# Fitting a nanobody to a RelE/ParE family toxin

The starting design is a 112-residue nanobody modelled against a largely helical surface of its target, a type II toxin-antitoxin system RelE/ParE family toxin from Nitrososphaerota.

Target, possibly one domain of the protein: MSRNPKKWDFTKPEDFRSQVLKLLPSLRPKLTEVMTALSESENPIASHKKKITPHGEFYTERLNDDYRLSFNVDFKNRRIIIIRVGAHKSVYGKK

Starting nanobody: EVQLVESGGGLVQAGGSLRLSCVASGITSELELAAWYRQPPGNERDWVATIDGGSTEYADSVKGRFTVSRDNAKNTLYLQMNSLEPEDTATYYCWDGDLLIWGQGTLVTVSS

Modelled complex:
């Protein structure tokens, strides 16, 4: 019986496609790489530092100097909850 | 399991044409947001063309020469490549932008 452990599923915001489209096409491979790595990890937040903002708490992955992917993890349902992908400032929310 | 399988690559002379195909297998991929990328030998993966619903967008280096299209009935993405140049030599990859997955690639070699 062939078996790969079930990897993490994603929950994406309704406007995620439009967020991806705002990235330069040259950056979308890196987003794909980062999300694949998260989905295949044992613990998506094992090496991540939690970010705390007025809009909530979350984790980030770096895409480049300017762009981040923000997410949380639902360990009970084995899901990675994508909050947004976007510029560094917009990922942390409003002031 | 969803897979993207590219085909149609090969050796072609400069000035020639090829049509690449990418078939999505699996009931969860419809190629609604999809793209072609290419990786020249020893280089990073470069963007070529994107289709998003009915809208298309192209890298400057291929505008007017390449056309991306989709056949929904066959769940297939196409890249028509005309006026090929040696710098178009690369492995071409299909990308599904909703699932964020790649195909295995198909090699295009353009000889002078």

Every structure and outcome here is a computer prediction, with no experiment to back it up. Numbering runs sequentially along each chain, without an antibody numbering scheme.

The binder's three CDR loops converge on target R17: E32 and L33 rest against it, while D52 and D98 form salt bridges with it. In CDR3, binder W95 and L100 reach target F16, R28, T32 and M35. The framework joins in too, with Y37, W47 and W102 covering target P25, P29 and T32.

Each mutant is built from the best design so far and compared with it.

## 1. D52L

Binder D52, in CDR2, forms a salt bridge with target R17. Does D52L send predicted binding up, down or leave it flat?

Result: Up, by a lot. L52 packs against R17 instead. Arginine has a greasy stem beneath its charged tip, and nonpolar contact may be worth more here than a second salt bridge. D52L carries forward.

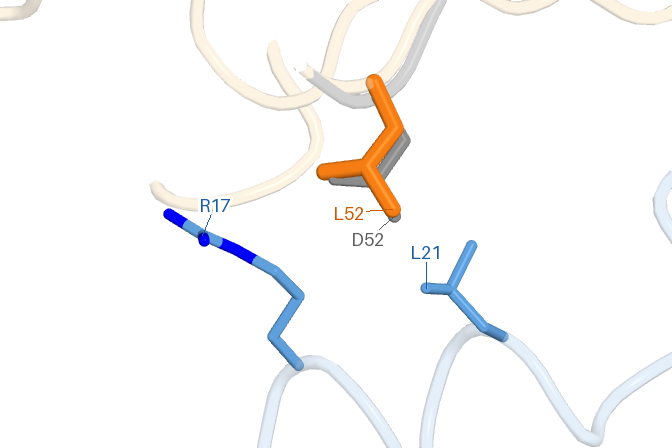
D52L beside target R17 and L21, with the old side chain gray, the new one orange and target residues blue. Only one of the repeated predictions is pictured each time, with dashes for its possible hydrogen bonds; a bond that most other predictions lack is treated as absent in the text.

## 2. E32R and L52A

Binder E32 and L52 both lean on target R17. True or false: E32R with L52A would cost some predicted binding?

Result: False; it holds about level. R32 still touches R17, despite their like charges, and A52 contacts target L21. Neither old side chain seems indispensable, though the swaps could offset each other. Neither is kept.

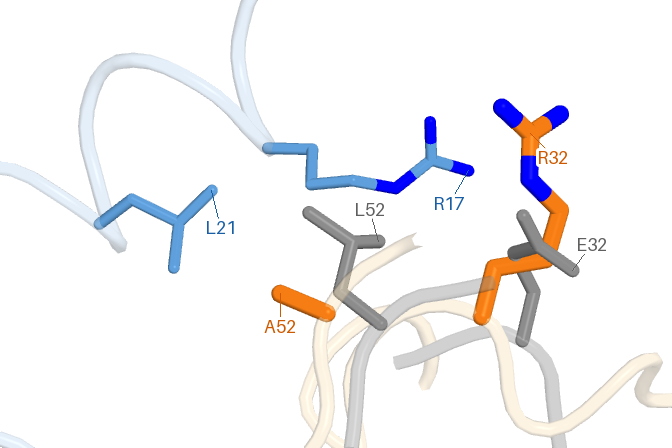
E32R and L52A with target R17 and L21.

## 3. L99Y and L100K

In CDR3, binder L99 grazes target K12, while L100 sits against target F16, T32 and M35. Is the L99Y, L100K mutant predicted to be better, worse or a tie?

Result: Far worse. No reliable pose emerges. Lysine's charge probably suits that mostly oily patch poorly, but the pair cannot separate its effect from tyrosine's.

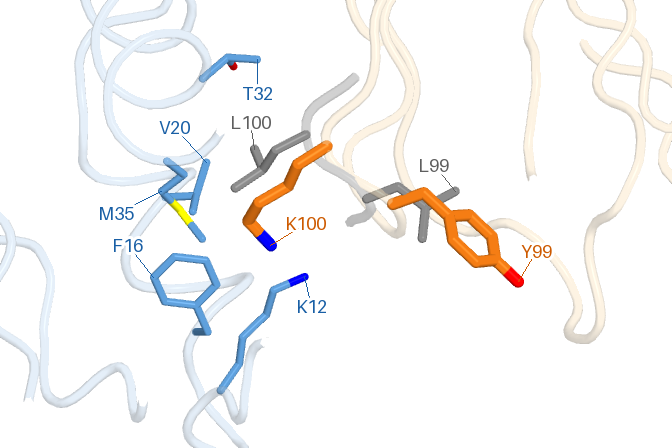
L99Y and L100K overlaid on the earlier design's pose, with target K12, F16, V20, T32 and M35.

## 4. L99I

Binder L99 only brushes target K12. Is L99I a predicted upgrade?

Result: No, a steep downgrade. I99 brushes K12 just as lightly, so the contacts do not explain the drop.

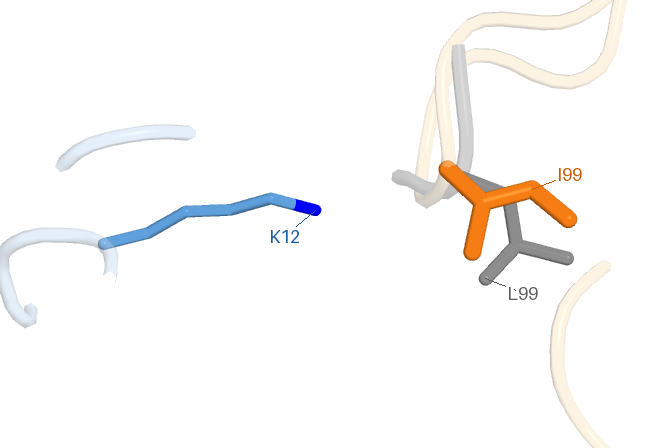
L99I next to target K12.

## 5. E32D and L33D

In CDR1, binder E32 touches target R17, and L33 touches both R17 and L21. With E32D and L33D, is predicted binding stronger or weaker?

Result: Much weaker. The model cannot place the binder confidently. Acids might look attractive near arginine, but D33 likely gives up useful nonpolar cover for L21. Shortening residue 32 may also contribute.

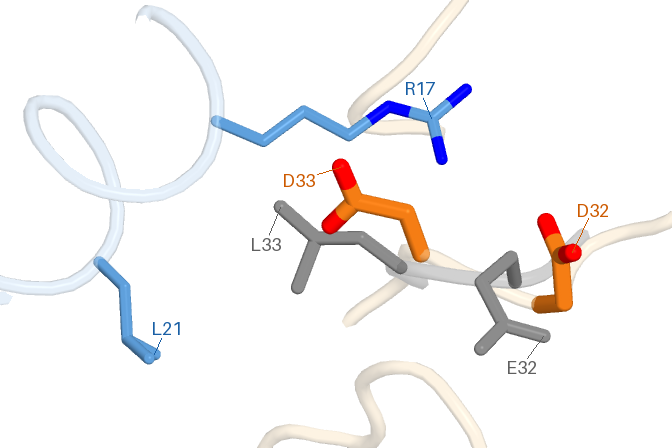
E32D and L33D with target R17 and L21.

## 6. T50I

Binder T50, in CDR2, makes only glancing contact with target R28. Is complex formation predicted to be favoured or disfavoured by T50I?

Result: Strongly disfavoured. The binder adopts a different pose, with I50 against target P29. The original arrangement may have little room for a larger side chain here.

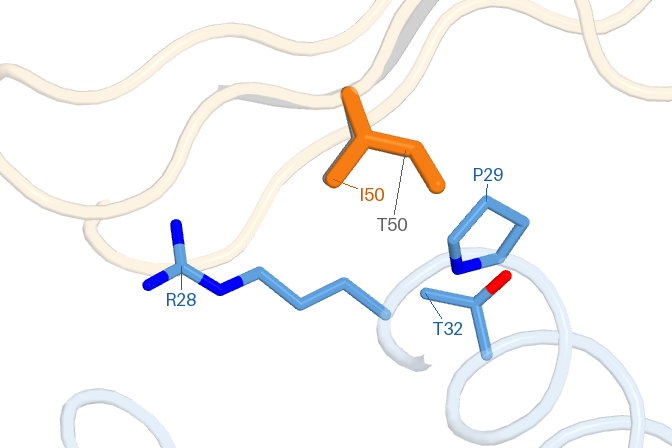
T50I with target R28, P29 and T32, the earlier binder overlaid on the mutant's pose.

## 7. E32L and D98T

Binder E32 rests on target R17. D98 forms a salt bridge with that arginine and a backbone hydrogen bond with target K12. Do E32L and D98T move predicted binding up, down or not at all?

Result: Sharply down. The pose becomes uncertain. Together the swaps remove both remaining acids contacting R17, plausibly leaving its charge without a partner.

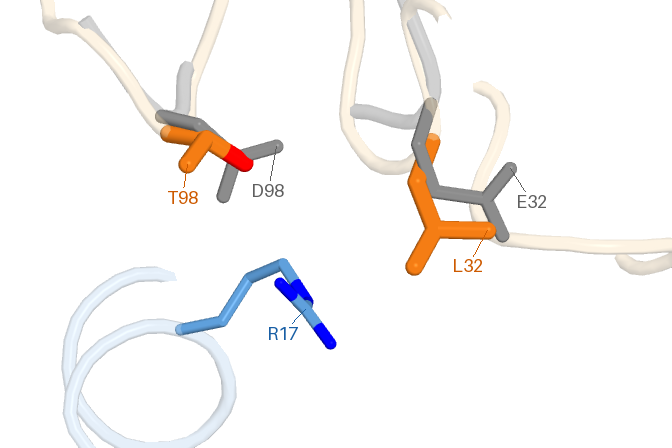
E32L and D98T around target R17.

## 8. L99S

Binder L99 has just its faint contact with target K12. True or false: L99S would give up some predicted binding?

Result: True, a great deal. There is no dependable pose. So slight a contact cannot account for this; perhaps residue 99 helps shape CDR3.

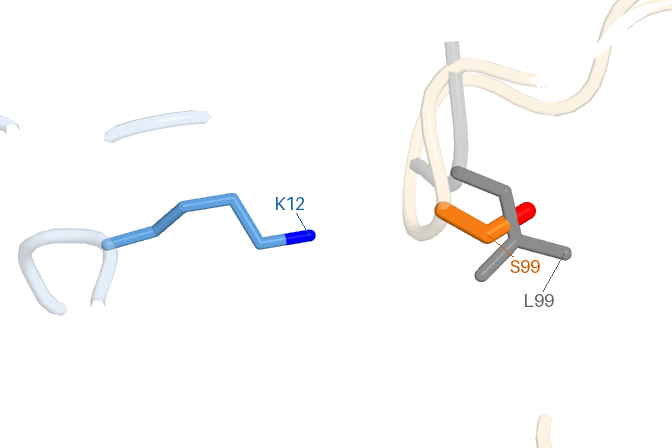
L99S next to target K12.

## 9. L33F and G53R

Binder L33 lies against target R17 and L21, while G53 makes no consistent contact. How does the prediction tag L33F with G53R: better, worse or tie?

Result: Better. F33 keeps both contacts and adds target V20. Binder E32 gains a salt bridge with R17, and L52 now reaches L21. The broad ring plausibly covers the helix more fully, while R53 brings a like charge near R17, but neither swap is tested alone. Both carry forward.

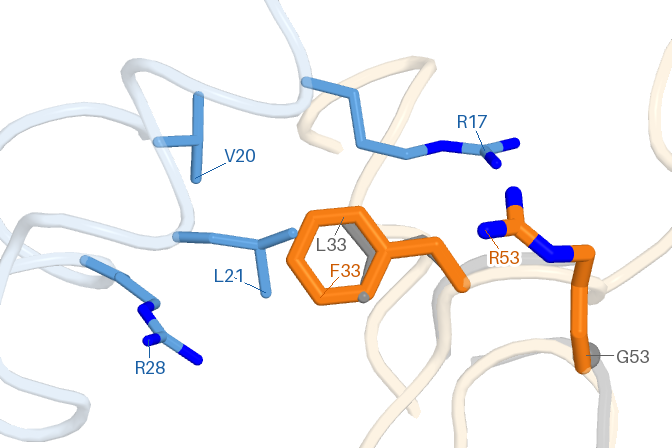
L33F and G53R with target R17, V20, L21 and R28.

## 10. T50R and L100F

Binder T50 skims target R28, and L100 now nestles against target L31, T32 and M35. Does T50R with L100F make a predicted upgrade?

Result: No, a downgrade. F100 adds target K12, F16 and V20, while R50 touches target L21 and binder L52 loses it. Either larger side chain could be disturbing the fit, despite the extra contacts.

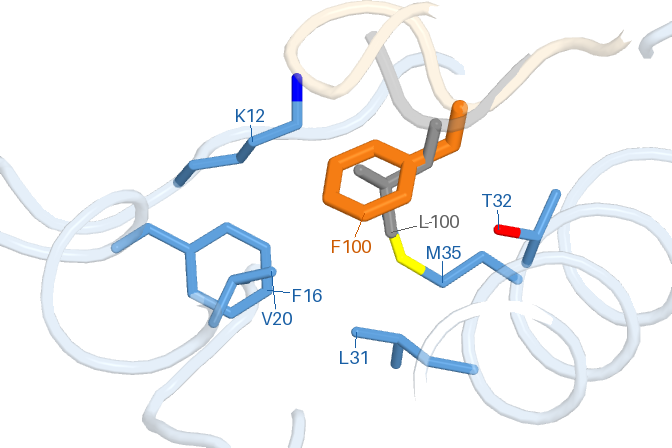
L100F among target K12, F16, V20, L31, T32 and M35.

## 11. D98V

Binder D98 pairs with target R17 and hydrogen-bonds through the backbone with target K12. Pick the word for D98V's predicted binding: stronger or weaker?

Result: Weaker, by a wide margin. The backbone bond survives, but the salt bridge goes, and binder L52 also loses R17. This lone swap suggests that the acid at 98, unlike the original one at 52, matters for holding the arginine in place.

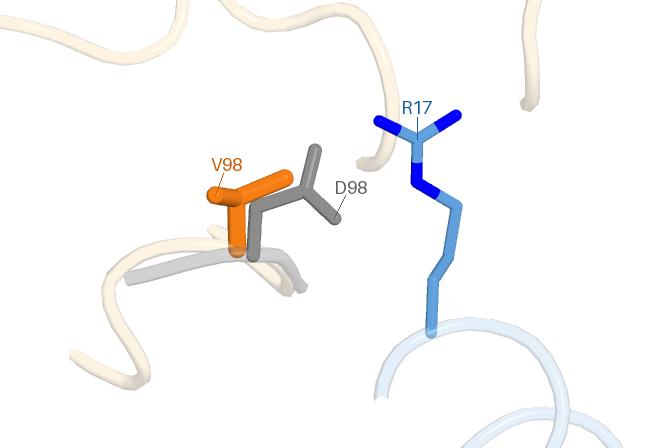
D98V beside target R17.

## 12. W95Y and I101L

Binder W95 lies against target R28 and hydrogen-bonds to target T32, which binder I101 barely reaches. Does the model favour or disfavour the complex with W95Y and I101L?

Result: Heavily disfavoured. No convincing pose is found. Tyrosine may be unable to match tryptophan's broad surface and hydrogen-bond geometry, though I101L could share the blame.

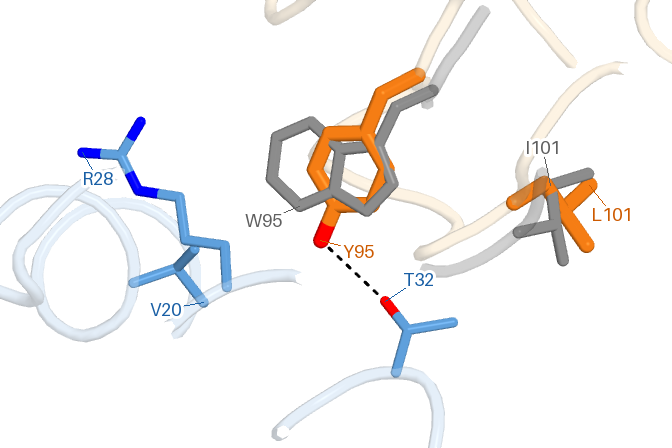
W95Y and I101L with target V20, R28 and T32.

## 13. L100S

Binder L100 contacts target L31, T32 and M35. Up, down or flat: what does L100S do to predicted binding?

Result: Down, a long way. S100 gains a hydrogen bond to T32 and still touches M35, but loses L31. A polar bond seems poor compensation for hydrophobic filling here.

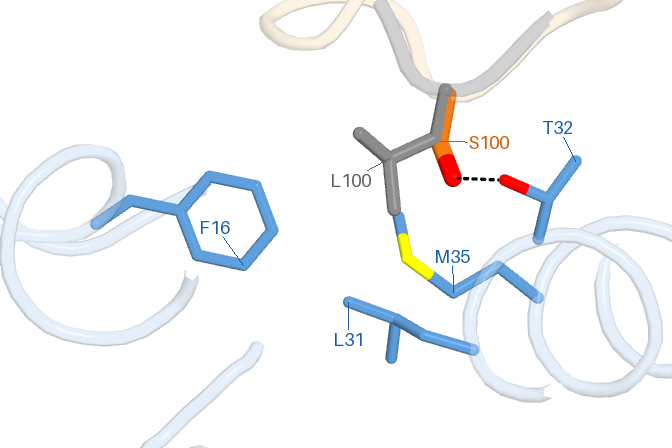
L100S with target F16, L31, T32 and M35.

## 14. F33Y and D98N

Binder F33 spans target R17, V20 and L21, while D98 links to R17 and K12. True or false: F33Y with D98N is expected to cost binding?

Result: True, and the loss is large. The model settles on no trustworthy pose. Asparagine resembles aspartate without the charge, so the loss fits the D98V lesson, although tyrosine's hydroxyl may hurt too.

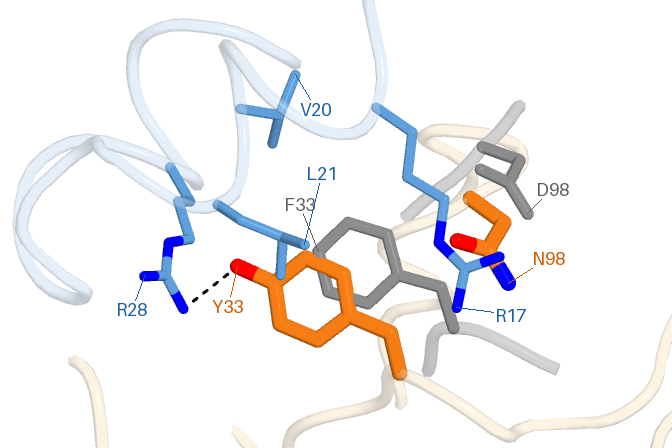
F33Y and D98N with target R17, V20, L21 and R28.

## 15. L99Y and L100V

Binder L99 grazes target K12, and L100 meets target L31, T32 and M35. Better, worse or tie: what is the prediction for L99Y with L100V?

Result: Better. Y99 still barely meets K12. V100 keeps leucine's contacts and adds target F16, while binder W95 gains target V20. The smaller residue may let CDR3 settle more snugly, though this pair alone cannot assign credit. Both swaps carry forward.

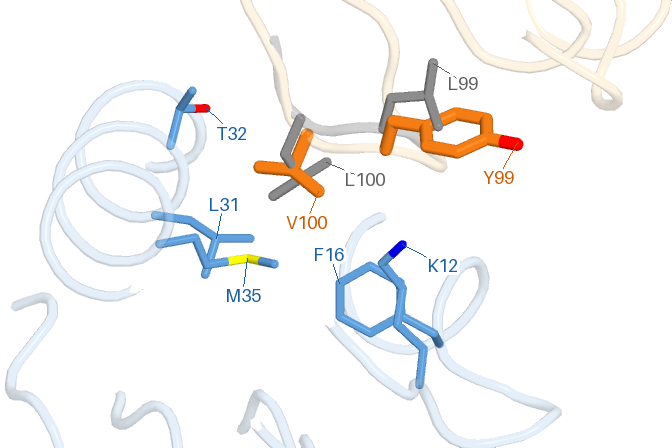
L99Y and L100V with target K12, F16, L31, T32 and M35.

## 16. L52A and W95V

Binder L52 covers target R17 and L21, and W95 spans target V20, R28 and T32. Is L52A with W95V an upgrade in the model?

Result: No, a major downgrade. The binder has no confident placement. Since A52 was tolerated in mutant 2, albeit with different neighbours, losing tryptophan's bulk and hydrogen bond is the likelier cause.

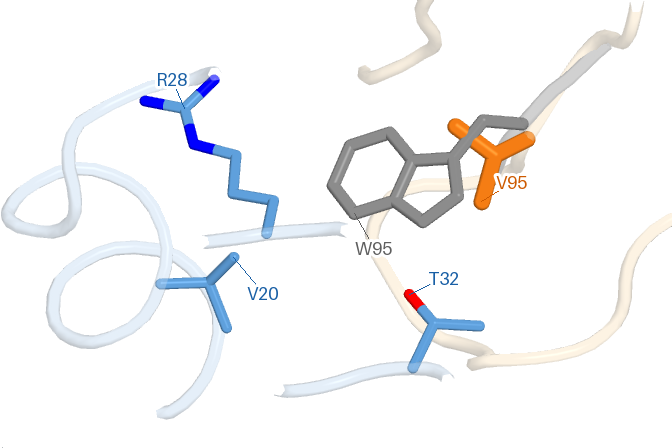
W95V overlaid on the earlier design's pose, with target V20, R28 and T32.

## 17. W95D and V100I

Binder W95 touches target V20, R28 and T32, while V100 fits against target F16, L31, T32 and M35. Do W95D and V100I make predicted binding stronger or weaker?

Result: Far weaker. The pose is unresolved. Aspartate could in principle pair with R28, but it probably cannot replace the large ring. Isoleucine's extra bulk may add to the trouble.

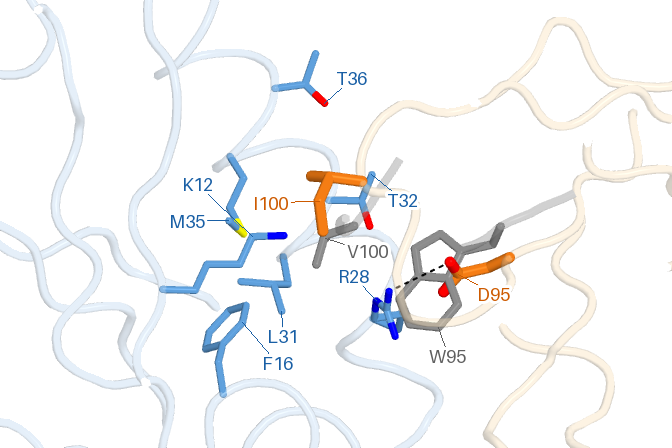
W95D and V100I with target K12, F16, R28, L31, T32, M35 and T36.

## 18. V100L

Binder V100 sits among target F16, L31, T32 and M35. Is the predicted complex favoured or disfavoured by V100L?

Result: Disfavoured. L100 keeps F16, L31 and M35 but loses T32, and binder W95 loses target V20. With Y99 unchanged, this isolates valine's advantage over leucine, probably a closer fit that also helps seat W95. V100 stays.

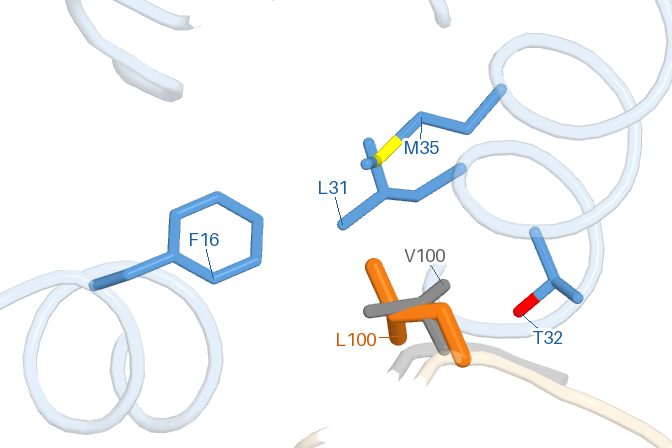
V100L with target F16, L31, T32 and M35.

## What this target wants

The best design overall is mutant 15, carrying L33F, D52L, G53R, L99Y and L100V. Its modelled interface is confident, and it is predicted to bind far better than the start.

Final nanobody: EVQLVESGGGLVQAGGSLRLSCVASGITSELEFAAWYRQPPGNERDWVATILRGSTEYADSVKGRFTVSRDNAKNTLYLQMNSLEPEDTATYYCWDGDYVIWGQGTLVTVSS

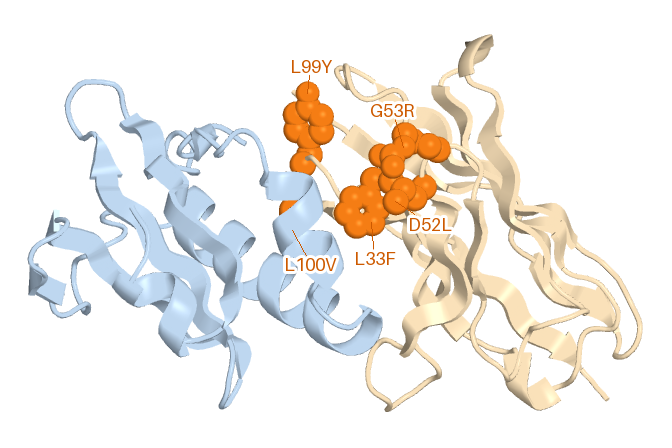
The final complex, with the target pale blue, the binder pale orange and side chains that differ from the start as orange spheres.

Around target R17, V20 and L21, the predictions favour nonpolar cover from binder positions 33 and 52, with an acid at 98 to meet the arginine's charge. Binder E32 supplies another salt bridge but appears more negotiable. F33 and R53 arrived together, so their separate worth is unknown.

Against target F16, L31, T32 and M35, they favour a compact hydrophobic residue at binder position 100, with valine ahead of leucine. They also favour keeping W95 across target V20, R28 and T32, although it was only ever replaced alongside another swap. Framework residues Y37, W47 and W102 complete the interface around target P25, P29 and T32, and were never varied.

The predictions argue against removing the charge at binder position 98, putting polar side chains at 33 or 100, shrinking W95 or enlarging T50. Position 99 also calls for care: leucine and tyrosine appear in leading designs, but isoleucine and serine fare poorly, even though the position hardly touches the target.